The target was dihydrofolate reductase.

Target sequence: MADVRSICAIGKRGQLGLHGVLPWEGNTDPDFVADVARFFDITRGHVIVTGPRTYASFPKWAFLDRTIVEIRSHMTPEQVLAPFHDRVVYIGGGPSVWTAYAHLIRHWDINRLPYDGDADTWFDPAWLVAAGPA

Starting minibinder sequence: MKLSEKEERELESMFNLLMLFIDYFSKQGPEMEKTNPAKYEAMKKLVKEFKSFEKKHGLDQQEVRDIIAERQQ

Structure prediction before any mutation:
Amino acid sequence: MADVRSICAIGKRGQLGLHGVLPWEGNTDPDFVADVARFFDITRGHVIVTGPRTYASFPKWAFLDRTIVEIRSHMTPEQVLAPFHDRVVYIGGGPSVWTAYAHLIRHWDINRLPYDGDADTWFDPAWLVAAGPA
Amino acid sequence: MKLSEKEERELESMFNLLMLFIDYFSKQGPEMEKTNPAKYEAMKKLVKEFKSFEKKHGLDQQEVRDIIAERQQ
């Protein structure tokens, strides 16, 4: 069975998105730059399962040292994960993807960034407890 | 006004504690519920209380975060 995890960054109040992008899009402060590096370090050699917008955002070099899968809306989480039964799989978002996969996610890697601005998309604490006992 | 001052304090306290749980369990790695099952159960109870509070007061995620933002100024 796949080792299903998730990885995301949130702002001080749980901010995840604003108008279809990260709320801190374009921020060059060290914490935000380091988050991008951290994401690619943690996921190296593993599988990333993600929605179309996040999939389109990956640089070409990322495909060389990890497996990145774009979710199609007609596929169940079980269908998507079946090929990866012996792998570590990170669910990469967005919110609808996290909602659909939350019952399978056994570990959340969450980087809290010092962003305290606007958002229209928020981390849902219910995701943390959607999976049953191990 | 949907919430009294007391209710806003309760919401803020639960939210802050949820953020501390998130920090703790992220640092523990993928076996976190095995290393501290009591703290993990405490987090689960808090999540249920937080979501129940939202439902009781008819709050959506945006409204909750607006209240938190106003109180943390």

All structures and changes in binding described here were computed, not measured.

## Variant 1: positions 32 and 47

Carrying p.Met32Trp and p.Val47Arg, the binder was predicted to bind far worse than the reference, meaning the best design so far, here the starting one. The binder's Met32, in a loop, had only grazed target Arg106, whereas Val47 on helix 2 had nestled against target Pro125, Ala126 and Val129. The variant could not be placed reliably. A long, charged arginine plausibly suited that nonpolar patch poorly, though the tryptophan may have contributed.

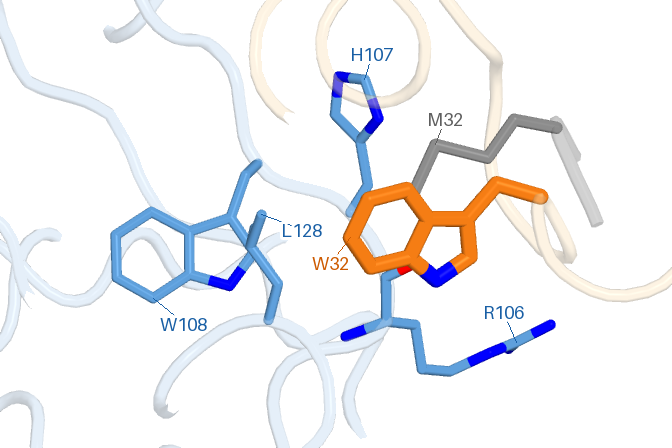
The p.Met32Trp edit with target Arg106, His107, Trp108 and Leu128, showing the old side chain in gray, the new in orange and target residues in blue. Each close-up shows one of several predicted models, with close polar atoms joined by dashes; the text goes by what most predictions agree on, which may be fewer bonds.

## Variant 2: positions 47 and 61

The edits p.Val47Met and p.Gln61His probably made a much worse binder, according to the prediction. Gln61, on binder helix 3, had rested against target Trp122, but no trustworthy complex emerged to show the new contacts. Methionine is nonpolar like valine, so if position 47 was responsible, length or shape may have mattered.

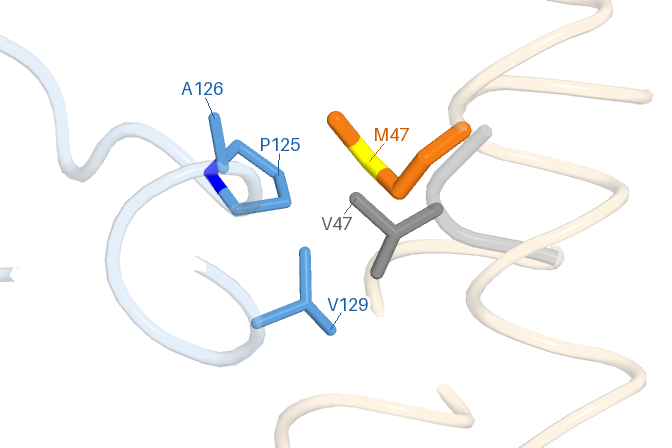
The p.Val47Met edit with target Pro125, Ala126 and Val129.

## Variant 3: positions 25 and 69

With p.Phe25Ile and p.Ala69Gln in place, predicted binding was about the same as for the reference. On binder helix 1, Phe25 had brushed target His107, while isoleucine settled against Leu128. Position 69 on helix 3 still touched target Arg13, and binder Ile22 gained target Ile10 and Arg112. The extra contacts brought no clear benefit, and neither edit was kept.

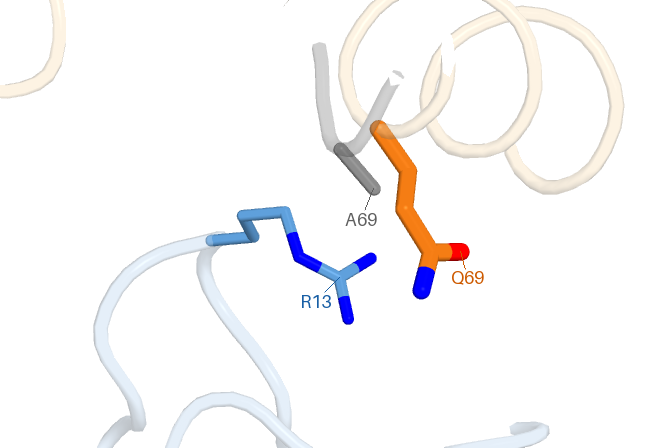
The p.Ala69Gln edit with target Arg13.

## Variant 4: positions 18 and 50

Modeled together, p.Leu18Gly and p.Phe50Tyr appeared to impair binding. The binder's Leu18 on helix 1 had packed against target Pro125, which Phe50 on helix 2 only skimmed. Neither replacement held a lasting contact. Glycine removes a nonpolar side chain and tends to destabilize helices, making it the likelier, though unproven, cause.

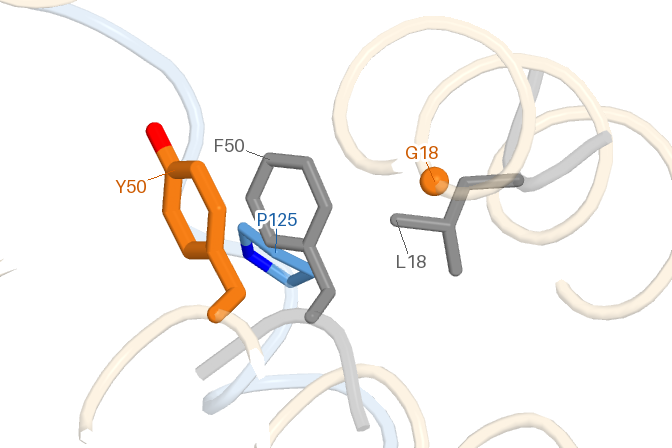
The p.Leu18Gly and p.Phe50Tyr edits with target Pro125.

## Variant 5: positions 47 and 50

Put simply, p.Val47Arg and p.Phe50Trp were predicted to make the binder stick far less tightly. Both put larger side chains beside target Pro125, and no dependable bound arrangement was found. Every replacement of binder Val47 had now fared badly, suggesting limited room there, although each came with another edit.

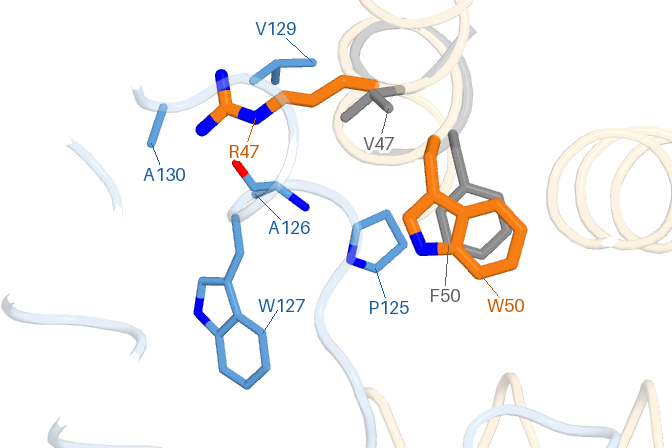
The p.Val47Arg and p.Phe50Trp edits laid onto the earlier design's pose, with target Pro125, Ala126, Trp127, Val129 and Ala130.

## Variant 6: positions 61 and 62

The binder with p.Gln61Asp and p.Gln62Lys was a stronger predicted hit than the reference. Both helix 3 positions still lay against target Trp122, although Gln62's hydrogen bond to it disappeared. Meanwhile, target Val129 lost binder Val47 but gained packing from Met43 and a hydrogen bond from Tyr40 to its backbone. Lysine can sit favorably along an aromatic ring, which may have helped, but neither edit was tested alone. Both were carried into the new reference.

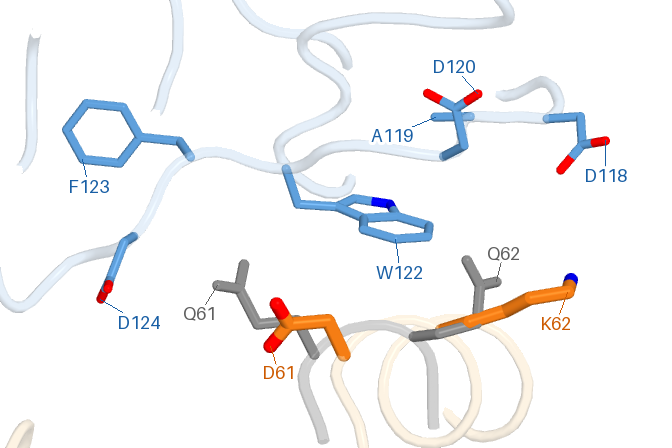
The p.Gln62Lys and p.Gln61Asp edits with target residues including Asp118, Asp120, Trp122 and Asp124.

## Variant 7: positions 33 and 69

Carrying p.Glu33Asp and p.Ala69Tyr, the binder was expected to bind like the reference. In the binder's loop, Asp33 turned a glancing contact with target Arg106 into a salt bridge. Tyr69 kept target Arg13 and also reached Asp116, while binder Tyr40 lost its hydrogen bond. These changes may have been minor or offset one another, and the reference stood.

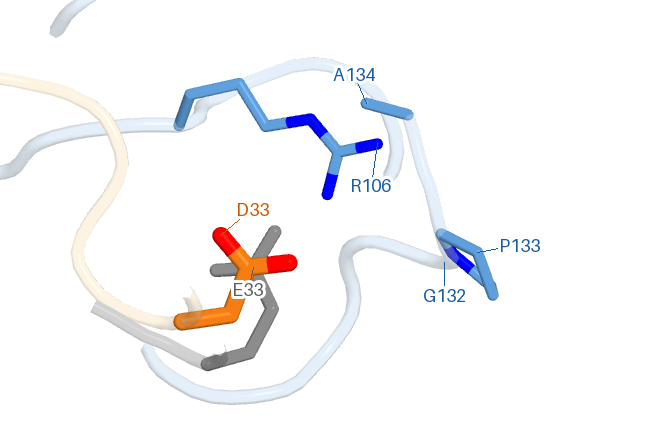
The p.Glu33Asp edit with target Arg106, Gly132, Pro133 and Ala134.

## Variant 8: positions 15 and 65

For p.Phe15Ile and p.Arg65Trp, the prediction pointed to a much worse binder. Phe15 on binder helix 1 had leaned on target Arg13, a contact isoleucine did not maintain. On helix 3, Arg65 had hydrogen-bonded with target Arg13 and the Phe123 backbone while touching Trp122. Tryptophan only packed against Arg13 and Trp122. Aromatic rings pair well with arginine, so losing Phe15 may have hurt, as may the bulk at 65.

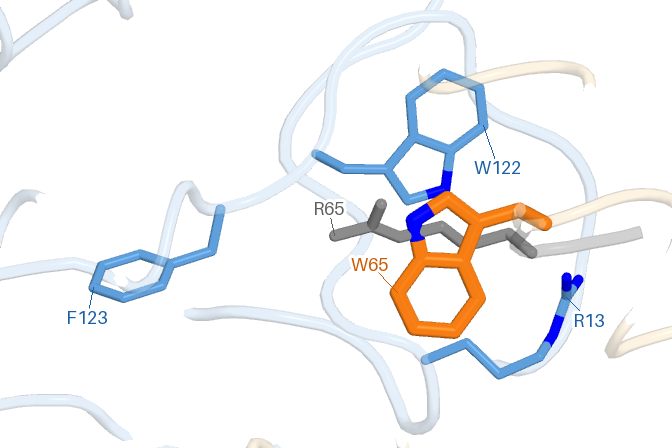
The p.Arg65Trp edit with target Arg13, Trp122 and Phe123.

## Variant 9: positions 44 and 62

With p.Lys44Met and p.Lys62Met in place, computed binding was far weaker than for the reference. The methionines kept the lysines' target partners, Val129 for position 44 on helix 2 and Trp122 for position 62. However, binder Tyr40 and Met43 let go of Val129 as Val47 regained it. The lost positive charges may have mattered near the target's aspartate-rich stretch around Trp122, but the contacts did not explain so large a drop.

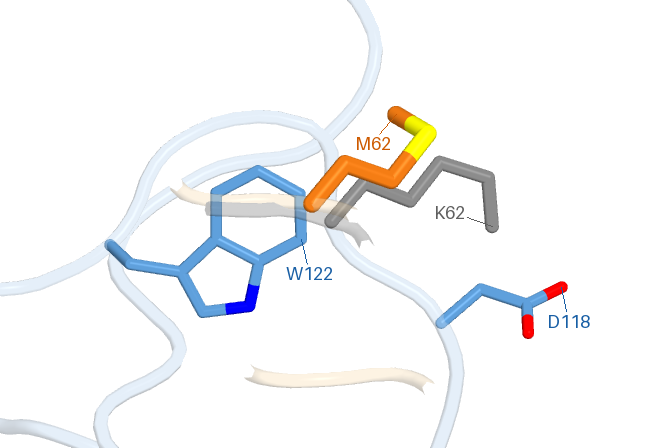
The p.Lys62Met edit with target Asp118 and Trp122.

## Variant 10: positions 18 and 23

The modeled edits here were p.Leu18Phe and p.Asp23Met, and they appeared to weaken binding. Binder position 18 stayed against target Pro125. Further along helix 1, Met23 touched target Ile110 and Arg112 but could not reproduce Asp23's salt bridge to that arginine. Packing seemed a poor substitute for the charge pair, though the larger Phe18 could also have been a burden.

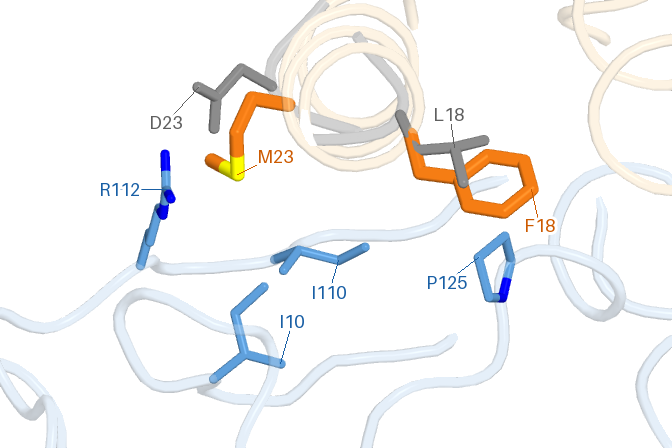
The p.Asp23Met and p.Leu18Phe edits with target Ile10, Ile110, Arg112 and Pro125.

## Variant 11: positions 62 and 65

In short, p.Lys62Val and p.Arg65Val greatly loosened the binder's predicted grip. Both valines still touched target Trp122, but the hydrogen bonds from binder Arg65 and Tyr40 vanished, and Ala69 left target Arg13. Valine is short, uncharged and less comfortable in helices, so the pair may have supported helix 3 poorly.

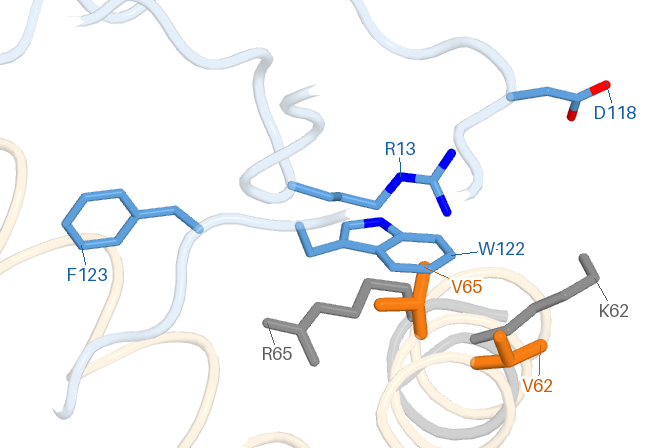
The p.Arg65Val and p.Lys62Val edits with target Arg13, Asp118, Trp122 and Phe123.

## Variant 12: positions 19 and 61

The binder with p.Met19Trp and p.Asp61Thr was a far weaker computed hit than the reference. Met19 on helix 1 had lain against target Arg112, and Asp61 against target Trp122. The variant had no convincing position on the target. A rigid tryptophan might not fit where flexible methionine did, but the threonine could not be ruled out.

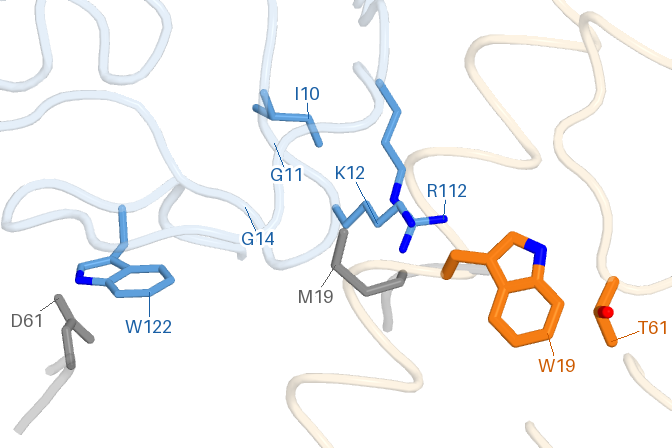
The p.Met19Trp and p.Asp61Thr edits with target residues including Ile10, Lys12, Arg112 and Trp122.

## Variant 13: positions 44 and 51

Carrying p.Lys44Ile and p.Lys51Glu, the binder was predicted to bind worse than the reference. Position 44 kept its contact with target Val129, though binder Tyr40 lost its own. Lys51 on helix 2 had formed a salt bridge with target Asp124. Glutamate touched target Ala126 and put a negative charge beside that aspartate, so repulsion was a plausible contributor.

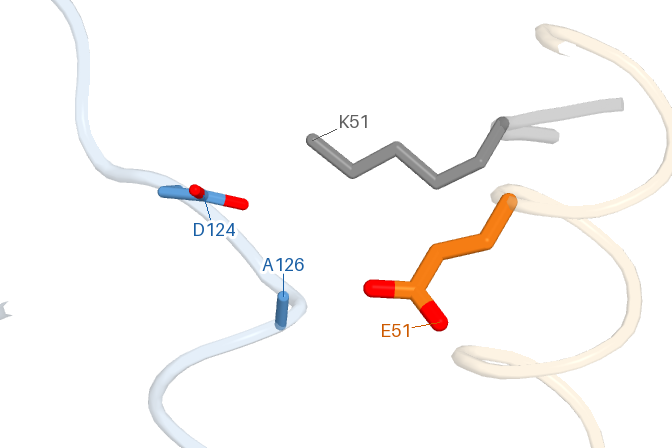
The p.Lys51Glu edit with target Asp124 and Ala126.

## Variant 14: positions 33 and 54

The pair p.Glu33Pro and p.Glu54Thr was probably neutral, by the prediction. Binder Pro33 packed against target Pro133, which glutamate had only grazed, while position 54 on helix 2 had no persistent partner before or after. New packing by binder Phe25 and Tyr40 made no evident difference, and the edits were not kept.

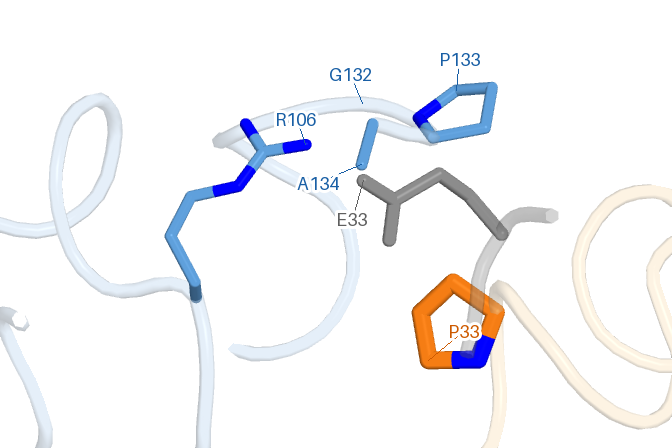
The p.Glu33Pro edit with target Arg106, Gly132, Pro133 and Ala134.

## Variant 15: positions 25 and 65

With p.Phe25Ala and p.Arg65His in place, predicted binding was stronger than for the reference. Binder Phe25 had scarcely reached target Trp108, whereas alanine sat against Leu128. His65 stayed on target Trp122 without arginine's hydrogen bonds, so their loss alone was unlikely to explain variants 8 and 11. Binder Met19 also gained target Arg13, and Val47 regained target Val129.

A smaller residue at 25 may have let the helices settle closer, or histidine's compact ring may have suited Trp122. Their effects could not be separated, and both edits joined the reference.

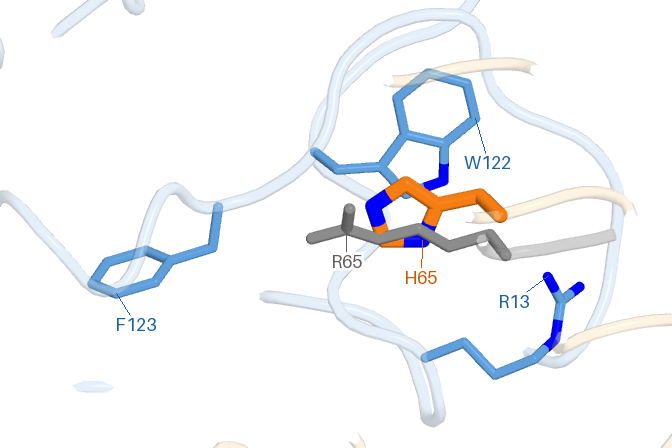
The p.Arg65His edit with target Arg13, Trp122 and Phe123.

## Variant 16: positions 34 and 40

When p.Lys34Glu and p.Tyr40Phe were modeled, they appeared to leave binding unaffected. Binder loop position 34 lost a faint contact with target Ala134. On helix 2, Phe40 still packed against target Val129 but lacked the hydroxyl to bond with its backbone, suggesting that this bond was dispensable. Neither edit was kept.

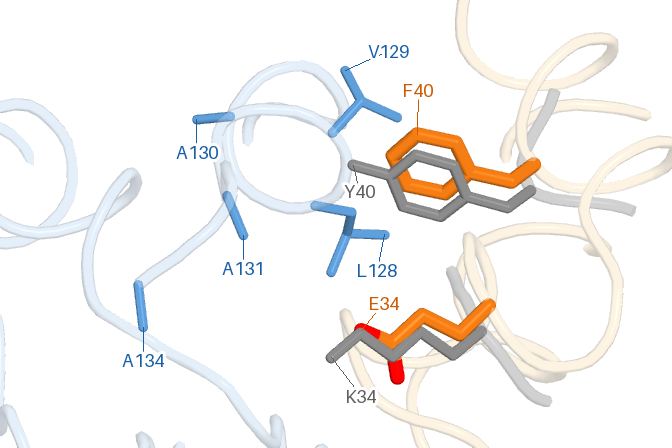
The p.Tyr40Phe and p.Lys34Glu edits with target Leu128, Val129, Ala130, Ala131 and Ala134.

## The design and its interface

The best design was variant 15, carrying p.Phe25Ala, p.Gln61Asp, p.Gln62Lys and p.Arg65His. It was predicted to bind far better than the starting design, with a confidently modeled interface.

Final sequence: MKLSEKEERELESMFNLLMLFIDYASKQGPEMEKTNPAKYEAMKKLVKEFKSFEKKHGLDDKEVHDIIAERQQ

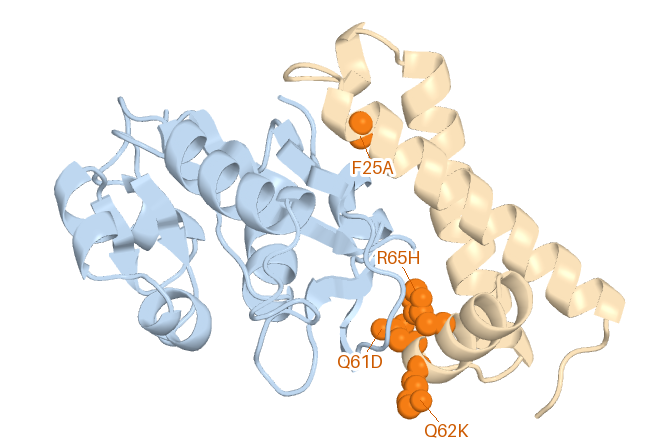
The whole final complex, with the target in pale blue, the binder in pale orange and side chains that differ from the start as orange spheres.

The predictions favored a nonpolar center, with binder Leu18, Ile22, Ala25, Met43 and a compact Val47 covering target Ile110, Phe123, Pro125, Ala126, Leu128 and Val129. Around it, they favored complementary charges, pairing binder Asp23 with target Arg112 and binder Lys51 with target Asp124. The binder's aromatic Phe15 and flexible Met19 lay against target Arg13, while its polar Asp61, Lys62 and His65 gathered on target Trp122. Binder positions 33, 34, 54 and 69 tolerated the replacements tried, as did 40 with its ring preserved.

Because edits came in pairs, the warnings remain inferences. The predictions disfavored long side chains at binder position 47, glycine at 18, tryptophan at 19, tryptophan or valine at 65, loss of the ring at 15, nonpolar replacements for the lysines at 44 and 62, and breaking the salt bridges at 23 and 51.